# Design review: a nanobody against an Omp19 domain protein

The starting design was a 113-residue nanobody (VHH) directed at an alkaline proteinase inhibitor/outer membrane lipoprotein Omp19 domain-containing protein from Hyphomicrobiales. All structures and effects of sequence changes were computed rather than measured.

Target sequence: MARRASGLLVALSIVLASCGGGTSLTSDQPDPPDRPSPTDVIDGRWILAAPNAPSCGLNFTAPSTSAGNATPDGGCPERFYLSRRWRLADGTLTIVDADETPLGTFRVNGDRFEGKSSAGTPLTLSR

Starting nanobody: QVQLQESGGGLVQPGGSLRLSCAASGTGASLDAMGWYRQAPGKERELVASILGIRIRLYAESVEGRFTISRDNVKNTLYLQMNSLKPEDTAMYYCRDFDTKSWGQGTQVTVSS

Structure prediction before any mutation:
Amino acid sequence: MARRASGLLVALSIVLASCGGGTSLTSDQPDPPDRPSPTDVIDGRWILAAPNAPSCGLNFTAPSTSAGNATPDGGCPERFYLSRRWRLADGTLTIVDADETPLGTFRVNGDRFEGKSSAGTPLTLSR
Amino acid sequence: QVQLQESGGGLVQPGGSLRLSCAASGTGASLDAMGWYRQAPGKERELVASILGIRIRLYAESVEGRFTISRDNVKNTLYLQMNSLKPEDTAMYYCRDFDTKSWGQGTQVTVSS
Repeated sequence: MARRASGLLVALSIVLASCGGGTSLTSDQPDPPDRPSPTDVIDGRWILAAPNAPSCGLNFTAPSTSAGNATPDGGCPERFYLSRRWRLADGTLTIVDADETPLGTFRVNGDRFEGKSSAGTPLTLSR
Repeated sequence: QVQLQESGGGLVQPGGSLRLSCAASGTGASLDAMGWYRQAPGKERELVASILGIRIRLYAESVEGRFTISRDNVKNTLYLQMNSLKPEDTAMYYCRDFDTKSWGQGTQVTVSS
């Protein structure tokens, strides 16, 4: 029983590589289409990086267009271990704690967010 | 100064479709951080969909799966494809450029039998 399941995973990999399917022909394809890809949403794990500290993960959920949860997974630089929510206003992403105190603000640049903590430390959010 | 001009609104029956366009012109026009808002009578203007950077698109829960935001960088135009329209989608629709904080003048969408 279990051996065939393993073989199916391998066969599935081969088929995906053969189709290359979505990946080779759709090498991060033109903006569009009717259906967003997984990287077209803000939800998921983002890496918060600071120049002189270990990075951490922030796990975003997006129940709305402008706000959601941002939950740290591990030790984060500065006060980002207190992160609880994100806000988006006029293209500015703000991470806040449980009291709605801003911890950092970011603007999109390509596939990532770049910004500063409330203390002025430059930061990136990437995935 | 960037100028934004919406078009494509109109009267449509429930279940119908419309495509809104927002043509951007002028110095500083960019399509990297933009959104569509709507304002129904007696309500505050609300963000419906936004495009951020190369790939991020955000949608209000009420329109998820029915509306699609897109852009054409050759024409400097932002689009909102609206399918499966409902009476509660009736509103004035506006585009906004988040970098310059510019608004268009709006295009009316009315969904009624």

Numbering runs sequentially along each chain and follows no antibody scheme.

The binder sat mainly on its CDR2. Its L52 lay against target L88 and V108, I56 against target W46 and F113, and L58 against target I42 and T65. Binder I54 and R57 made backbone-to-backbone hydrogen bonds with target G110 and D40, respectively. In CDR3, R96 and D99 formed salt bridges with target D90 and R107. Each mutant was made from, and compared with, the best design so far, called the parent.

## The hydrophobic patch under CDR2

The first mutation, L52V, shortened the binder leucine that rested on target L88 and V108. What followed for predicted binding was a large impairment, and the parent was kept. The mutant could not be placed reliably on the target. Valine probably lacked the reach to fill this nonpolar site.

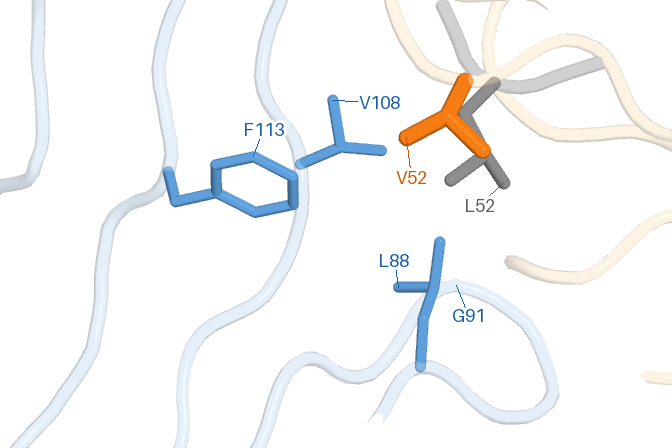
Binder L52V, with the old side chain in gray, the new one in orange, and target L88, G91, V108 and F113 in blue. The close-ups each come from a single predicted structure, whose polar contacts are dashed; a bond that most other predictions lack is treated as absent in the text.

I56P+D99N replaced the isoleucine lying on target W46 and F113 and the aspartate paired with target R107. Following these mutations, the modelled complex showed severely impaired binding. No dependable pose emerged. Proline may have distorted CDR2, and asparagine cannot form a salt bridge, but the two effects were not separated.

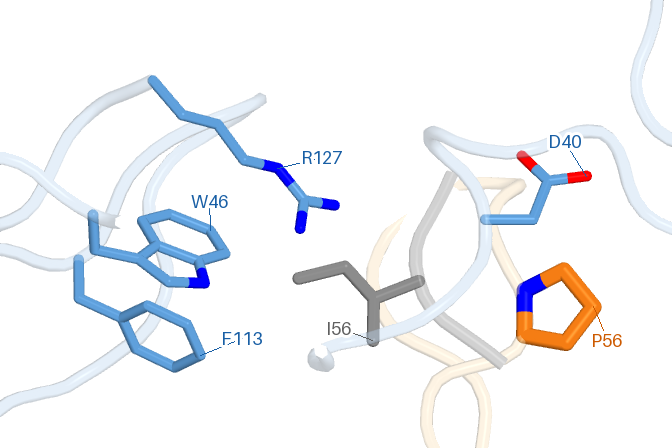
Binder I56P, laid onto the parent's pose, with target D40, W46, F113 and R127.

## CDR1, CDR3 and the target segment from R107 to D111

D32N removed the charge from a CDR1 residue that only grazed target V108. It was predicted to favor complex formation strongly, and this mutant became the parent. Binder N32 hydrogen-bonded to the backbone of target V108 and G110. Binder I54 also gained contact with target D111, and binder F98 a backbone hydrogen bond to target R107, while framework L47 left target T65. The likely reason for the gain was that an amide can donate hydrogen bonds to backbone carbonyls, which a charged carboxylate cannot.

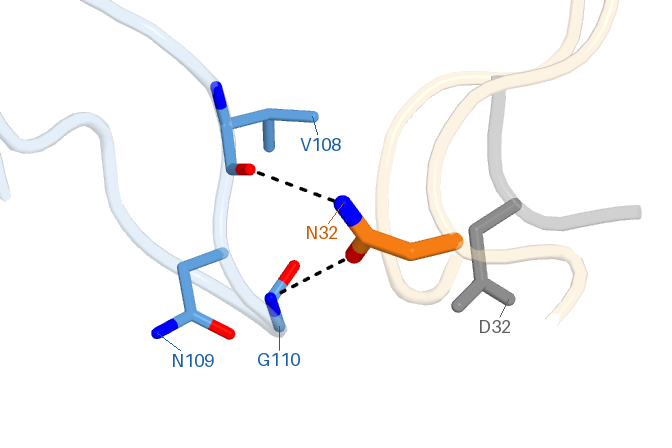
Binder D32N beside target V108, N109 and G110.

F98V+D99S shrank two CDR3 residues: the phenylalanine covering target D90 and G91, and the aspartate bridging to target R107. The pair was expected to lower affinity sharply and was dropped. The binder's position became uncertain. Loss of the salt bridge was a plausible cause, although the valine may also have contributed.

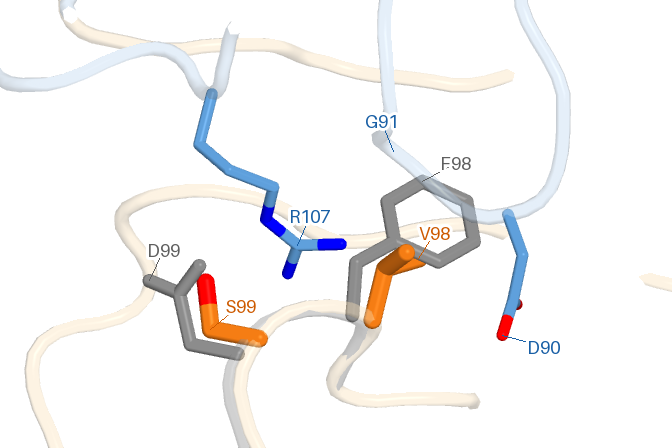
Binder F98V+D99S, superposed on the parent's pose, with target D90, G91 and R107.

## The surfaces around target D40 and D90

N32F+R55Y put aromatic rings at two polar positions. Binder N32 had bonded to the backbone of target V108 and G110, while binder R55 had hydrogen-bonded to target S37 and T39 and paired with D40. The modelled complex suggested much looser binding than the parent's. In a shifted pose, binder F32 only brushed target V108, and Y55 leaned on target D111. Neither ring appeared to compensate for the polar bonds it removed.

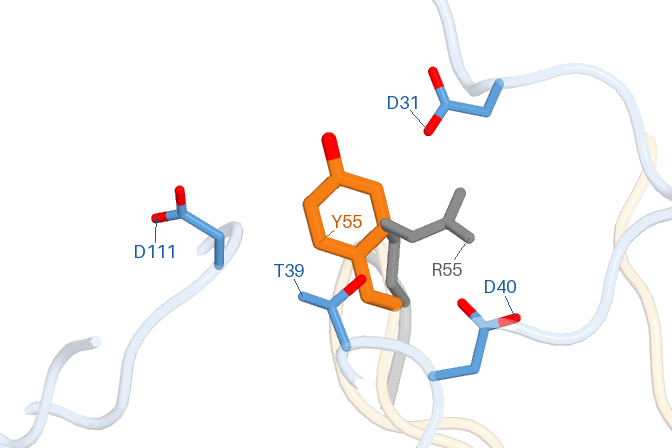
Binder R55Y, with the parent laid onto the mutant's pose, near target D31, T39, D40 and D111.

R57Q+R96P exchanged two arginines, the first bonded through its backbone to target D40 and the second salt-bridged to target D90. Carrying both mutations, the binder was predicted to attach far less firmly. It found no convincing placement. Proline removed the charge facing target D90 and may have disturbed the base of CDR3, making it the likelier cause.

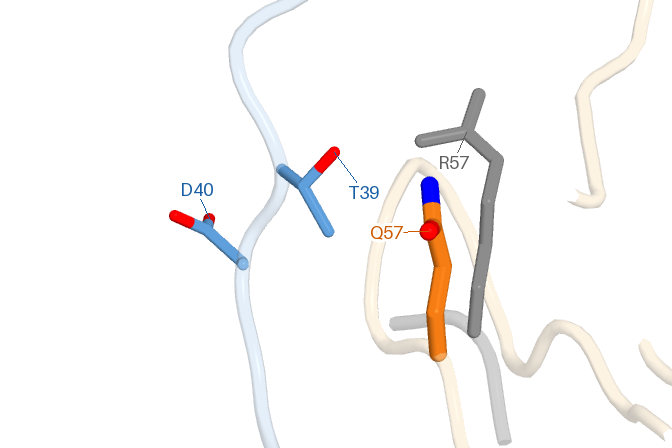
Binder R57Q next to target T39 and D40.

I56D+F98W altered the isoleucine nestled among target V41, I42, W46 and F113, and enlarged the ring over target D90 and G91. The computed consequence was a major loss of binding. No trustworthy contacts could be read. Burying a carboxylate among nonpolar side chains would be costly, though the tryptophan's bulk could also have mattered.

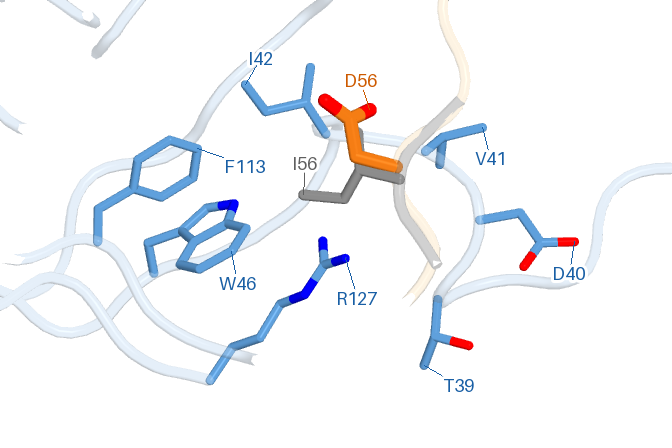
Binder I56D, placed on the parent's pose, among target residues including V41, I42, W46 and F113.

## The CDR2 turn and the neighbouring loops

L52W+G53T enlarged the leucine on target L88 and V108 and the adjacent glycine, which lightly touched target V108 and G110. Following this change, predicted binding was weaker, and the parent stayed. Binder W52 kept the leucine's partners and added target G91, and T53 hydrogen-bonded to the backbone of target G110. However, the pose shifted, and binder I54 lost its backbone bond to target G110 as it moved onto target W46, V108 and F113. The added bulk seemed to displace the turn, at a cost the new contacts did not repay.

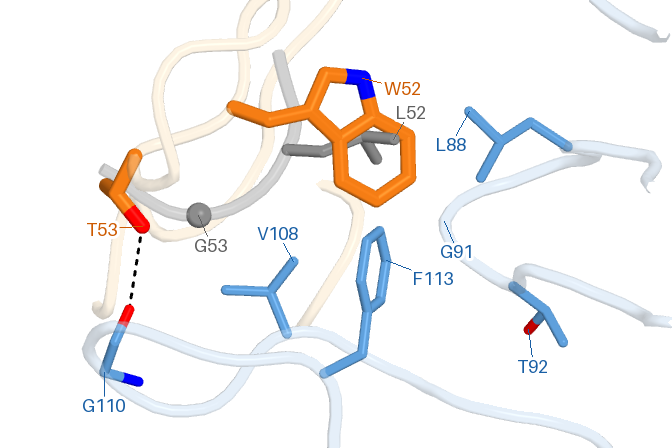
Binder L52W+G53T with target L88, G91, T92, V108, G110 and F113.

G53R+R55H+R57N+K101R changed that same glycine, both arginines engaging target D40, and a CDR3 lysine with no consistent partner. The set was predicted to disfavor complex formation heavily. Without a reliable pose, contacts could not explain the result, though arginine may have been too large for the glycine's place.

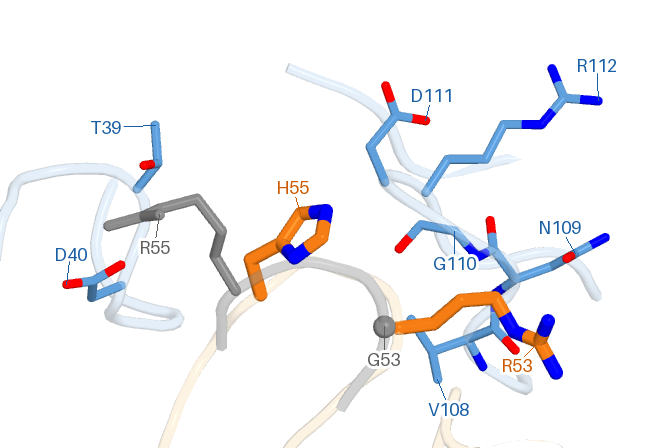
Binder R55H and G53R, overlaid on the parent's pose, with target T39, D40 and V108 through R112.

R55N+F98G shortened the arginine that reached target S37, T39 and D40, and removed the ring lying on target D90 and G91. These mutations were expected to raise affinity, and both were carried forward with D32N. The pose shifted, with binder N55 hydrogen-bonding to target T39 and D40 and G98 only skimming target D90 and R107. Binder L47 regained target T65, while N32 lost its bond to target G110. Smaller residues may have let the binder settle more comfortably, but neither mutation was tested alone.

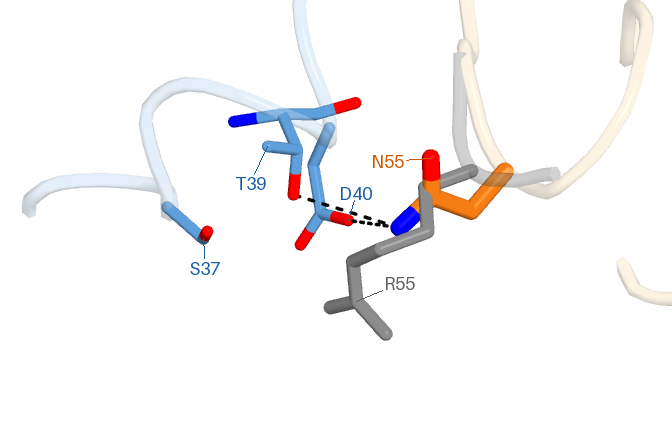
Binder R55N facing target S37, T39 and D40.

A33S+N55R+G98F+K101E reversed those two mutations and changed two peripheral residues. Binder A33 had lain loosely by target D90, G91, R107 and V108, and K101 had just reached target D90. The model suggested greatly loosened binding relative to the new parent. The pose moved again: binder F98 recovered its former contacts, but R55 touched target D40 without a salt bridge. Binder S33 scarcely met target V108, and E101 had no stable partner. Undoing a favorable pair and placing an acid near target D90 probably both hurt.

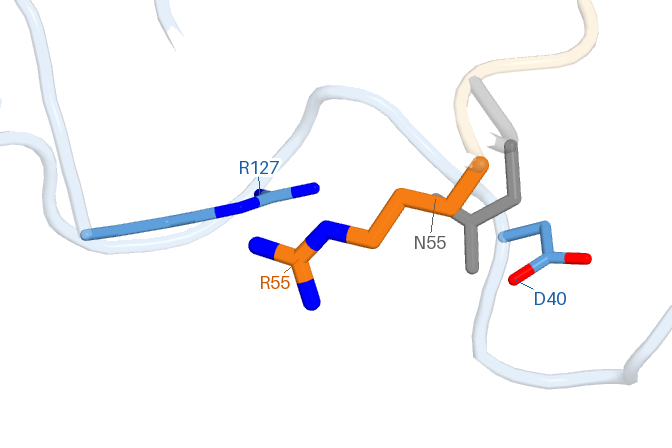
Binder N55R, with the parent superposed on the mutant's pose, beside target D40 and R127.

## The CDR2 strands and the surface around target L88

N32R+L58I+Y59S+D99E touched all three loops. Binder N32 had bonded to the backbone of target V108, L58 had rested on target I42 and T65, Y59 had grazed target S64 and T65, and D99 had paired with target R107. With these mutations, the binder was expected to hold on much less firmly. Its placement was unresolved, so the contacts offered no explanation.

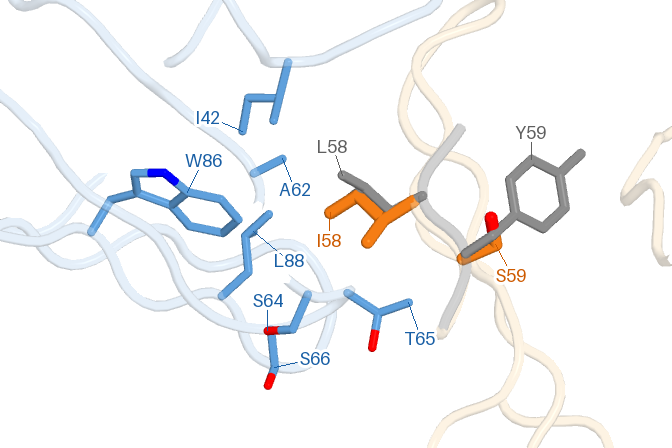
Binder L58I and Y59S, laid onto the parent's pose, with target residues including I42, S64, T65, W86 and L88.

A29S+L52I+I54H+R57Q changed an alanine without lasting contacts, the leucine on target L88 and V108, the isoleucine on target G110 and D111, and an arginine that now held target D40 by both backbone bond and salt bridge. Following these mutations, the complex showed improved predicted binding, and the mutant became the parent. Binder I52 kept the leucine's partners and added target F113, while L58 gained target W86 and L88. Binder H54 and Q57 preserved their backbone bonds, and S29 remained unengaged. Fuller hydrophobic packing was a plausible reason, though no single mutation could be credited.

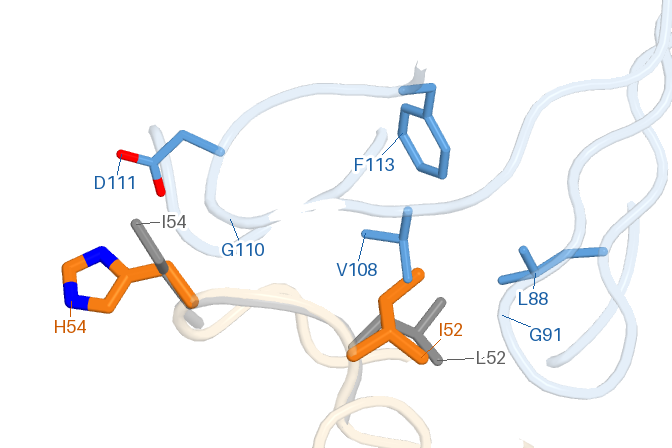
Binder L52I and I54H, with the parent laid onto the mutant's pose, among target L88, G91, V108, G110, D111 and F113.

L58I moved the branch point of the side chain lying on target I42, T65, W86 and L88. It was predicted to disfavor complex formation and was not kept. Binder I58 retained only target T65 and L88, and framework L47 lost target T65. Since the two residues are equal in size, leucine's shape apparently suited this site better.

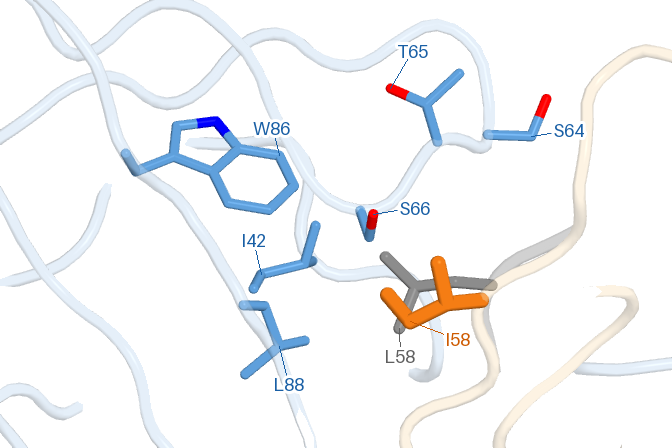
Binder L58I with target I42, S64, T65, S66, W86 and L88.

N32Y+H54A+Q57L+L58T replaced that leucine again, along with the residues backbone-bonded to target G110 and D40, and an asparagine by then only in light contact with target R107 and V108. The combination was expected to reduce affinity greatly. No credible pose was obtained. Threonine, branched like isoleucine but smaller and more polar, probably fitted position 58 poorly, though the other mutations may have shared the cost.

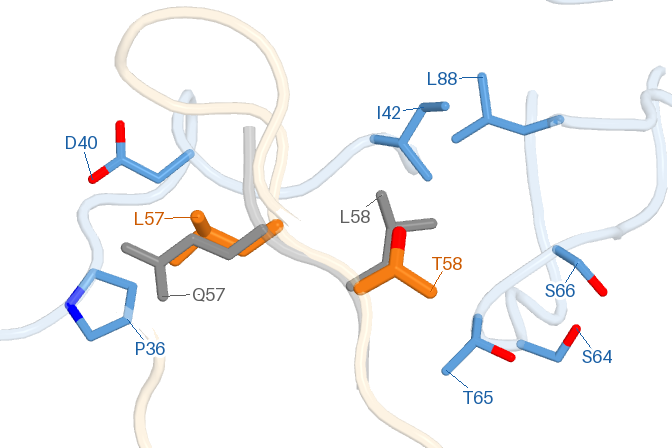
Binder L58T and Q57L, overlaid on the parent's pose, with target residues including D40, I42, T65 and L88.

I52R introduced a charge where isoleucine met target L88, V108 and F113. Modelling suggested far looser binding than the parent's. The mutant had no well-defined position on the target. A long, charged side chain was presumably hard to accommodate in this nonpolar site.

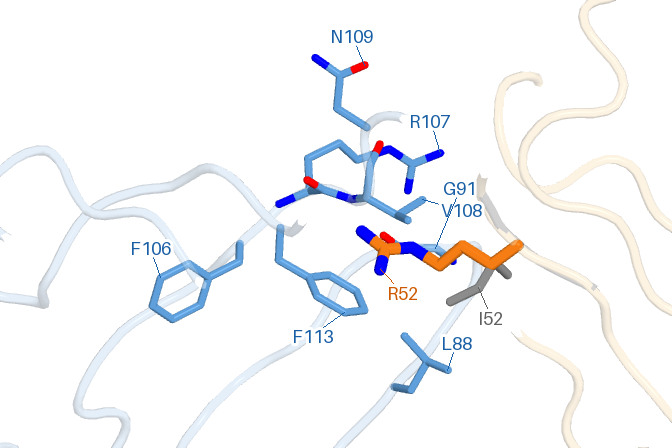
Binder I52R, placed on the parent's pose, among target residues including L88, R107, V108 and F113.

I52L+H54F+L58G+D99Y restored leucine at that site and replaced the histidine on target G110 and D111, the leucine spanning target I42, T65, W86 and L88, and the aspartate paired with target R107. Carrying this set, the binder was predicted to attach much more weakly. It adopted a different pose in which none of the mutated residues kept a consistent contact. Losing both the L58 side chain and the D99 charge likely unseated the binder.

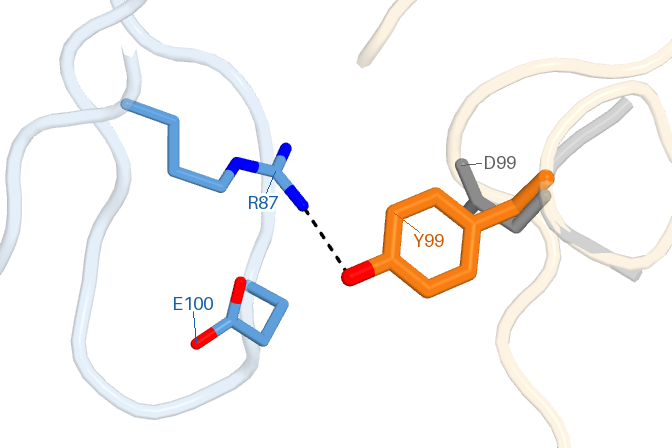
Binder D99Y, with the parent laid onto the mutant's pose, near target R87 and E100.

## The interface as a whole

The best design was A29S+D32N+L52I+I54H+R55N+R57Q+F98G. Its predicted binding was far better than that of the starting design, and its interface was modelled with confidence. In that complex, binder K101 joined R96 in salt-bridging to target D90, and framework L47 and S70 touched target T65 and P33, respectively.

Final nanobody: QVQLQESGGGLVQPGGSLRLSCAASGTGSSLNAMGWYRQAPGKERELVASIIGHNIQLYAESVEGRFTISRDNVKNTLYLQMNSLKPEDTAMYYCRDGDTKSWGQGTQVTVSS

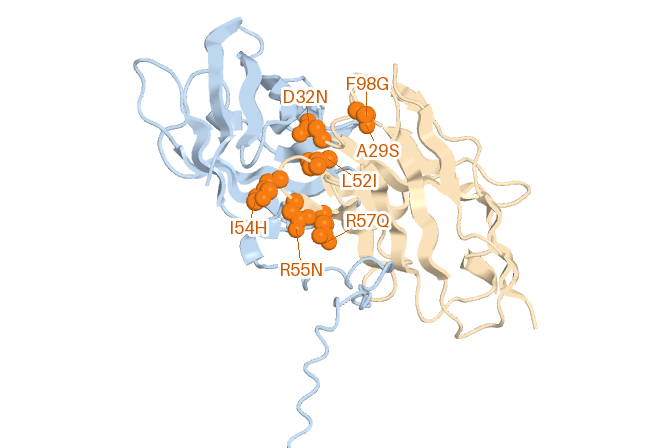
The whole final complex, with the target in pale blue, the binder in pale orange, and side chains that differ from the start as orange spheres.

The predictions favored an aliphatic core in the binder's CDR2: isoleucine or leucine at 52 against target L88 and V108, isoleucine at 56 against target W46 and F113, and leucine at 58 across target I42, T65, W86 and L88. Single mutations supported the preferences at 52 and 58, whereas 56 was changed only in combinations. Binder positions 54 and 57 bonded to target G110 and D40 through their backbones, and accepted histidine and glutamine.

Around that core, the predictions favored asparagine over aspartate at binder position 32, the only gain traced to a single mutation, although its hydrogen bonds did not persist in the final design. They also favored binder N55 together with G98. Every improved design retained R96 and K101 on the side of target D90, and D99 opposite target R107.

The predictions argued against valine or arginine at binder position 52 and isoleucine at 58. Less directly, from combined mutations, they argued against proline or a charge at 56, anything larger than glycine at 53, bulky residues at 32, and changes to the CDR3 residues that formed salt bridges.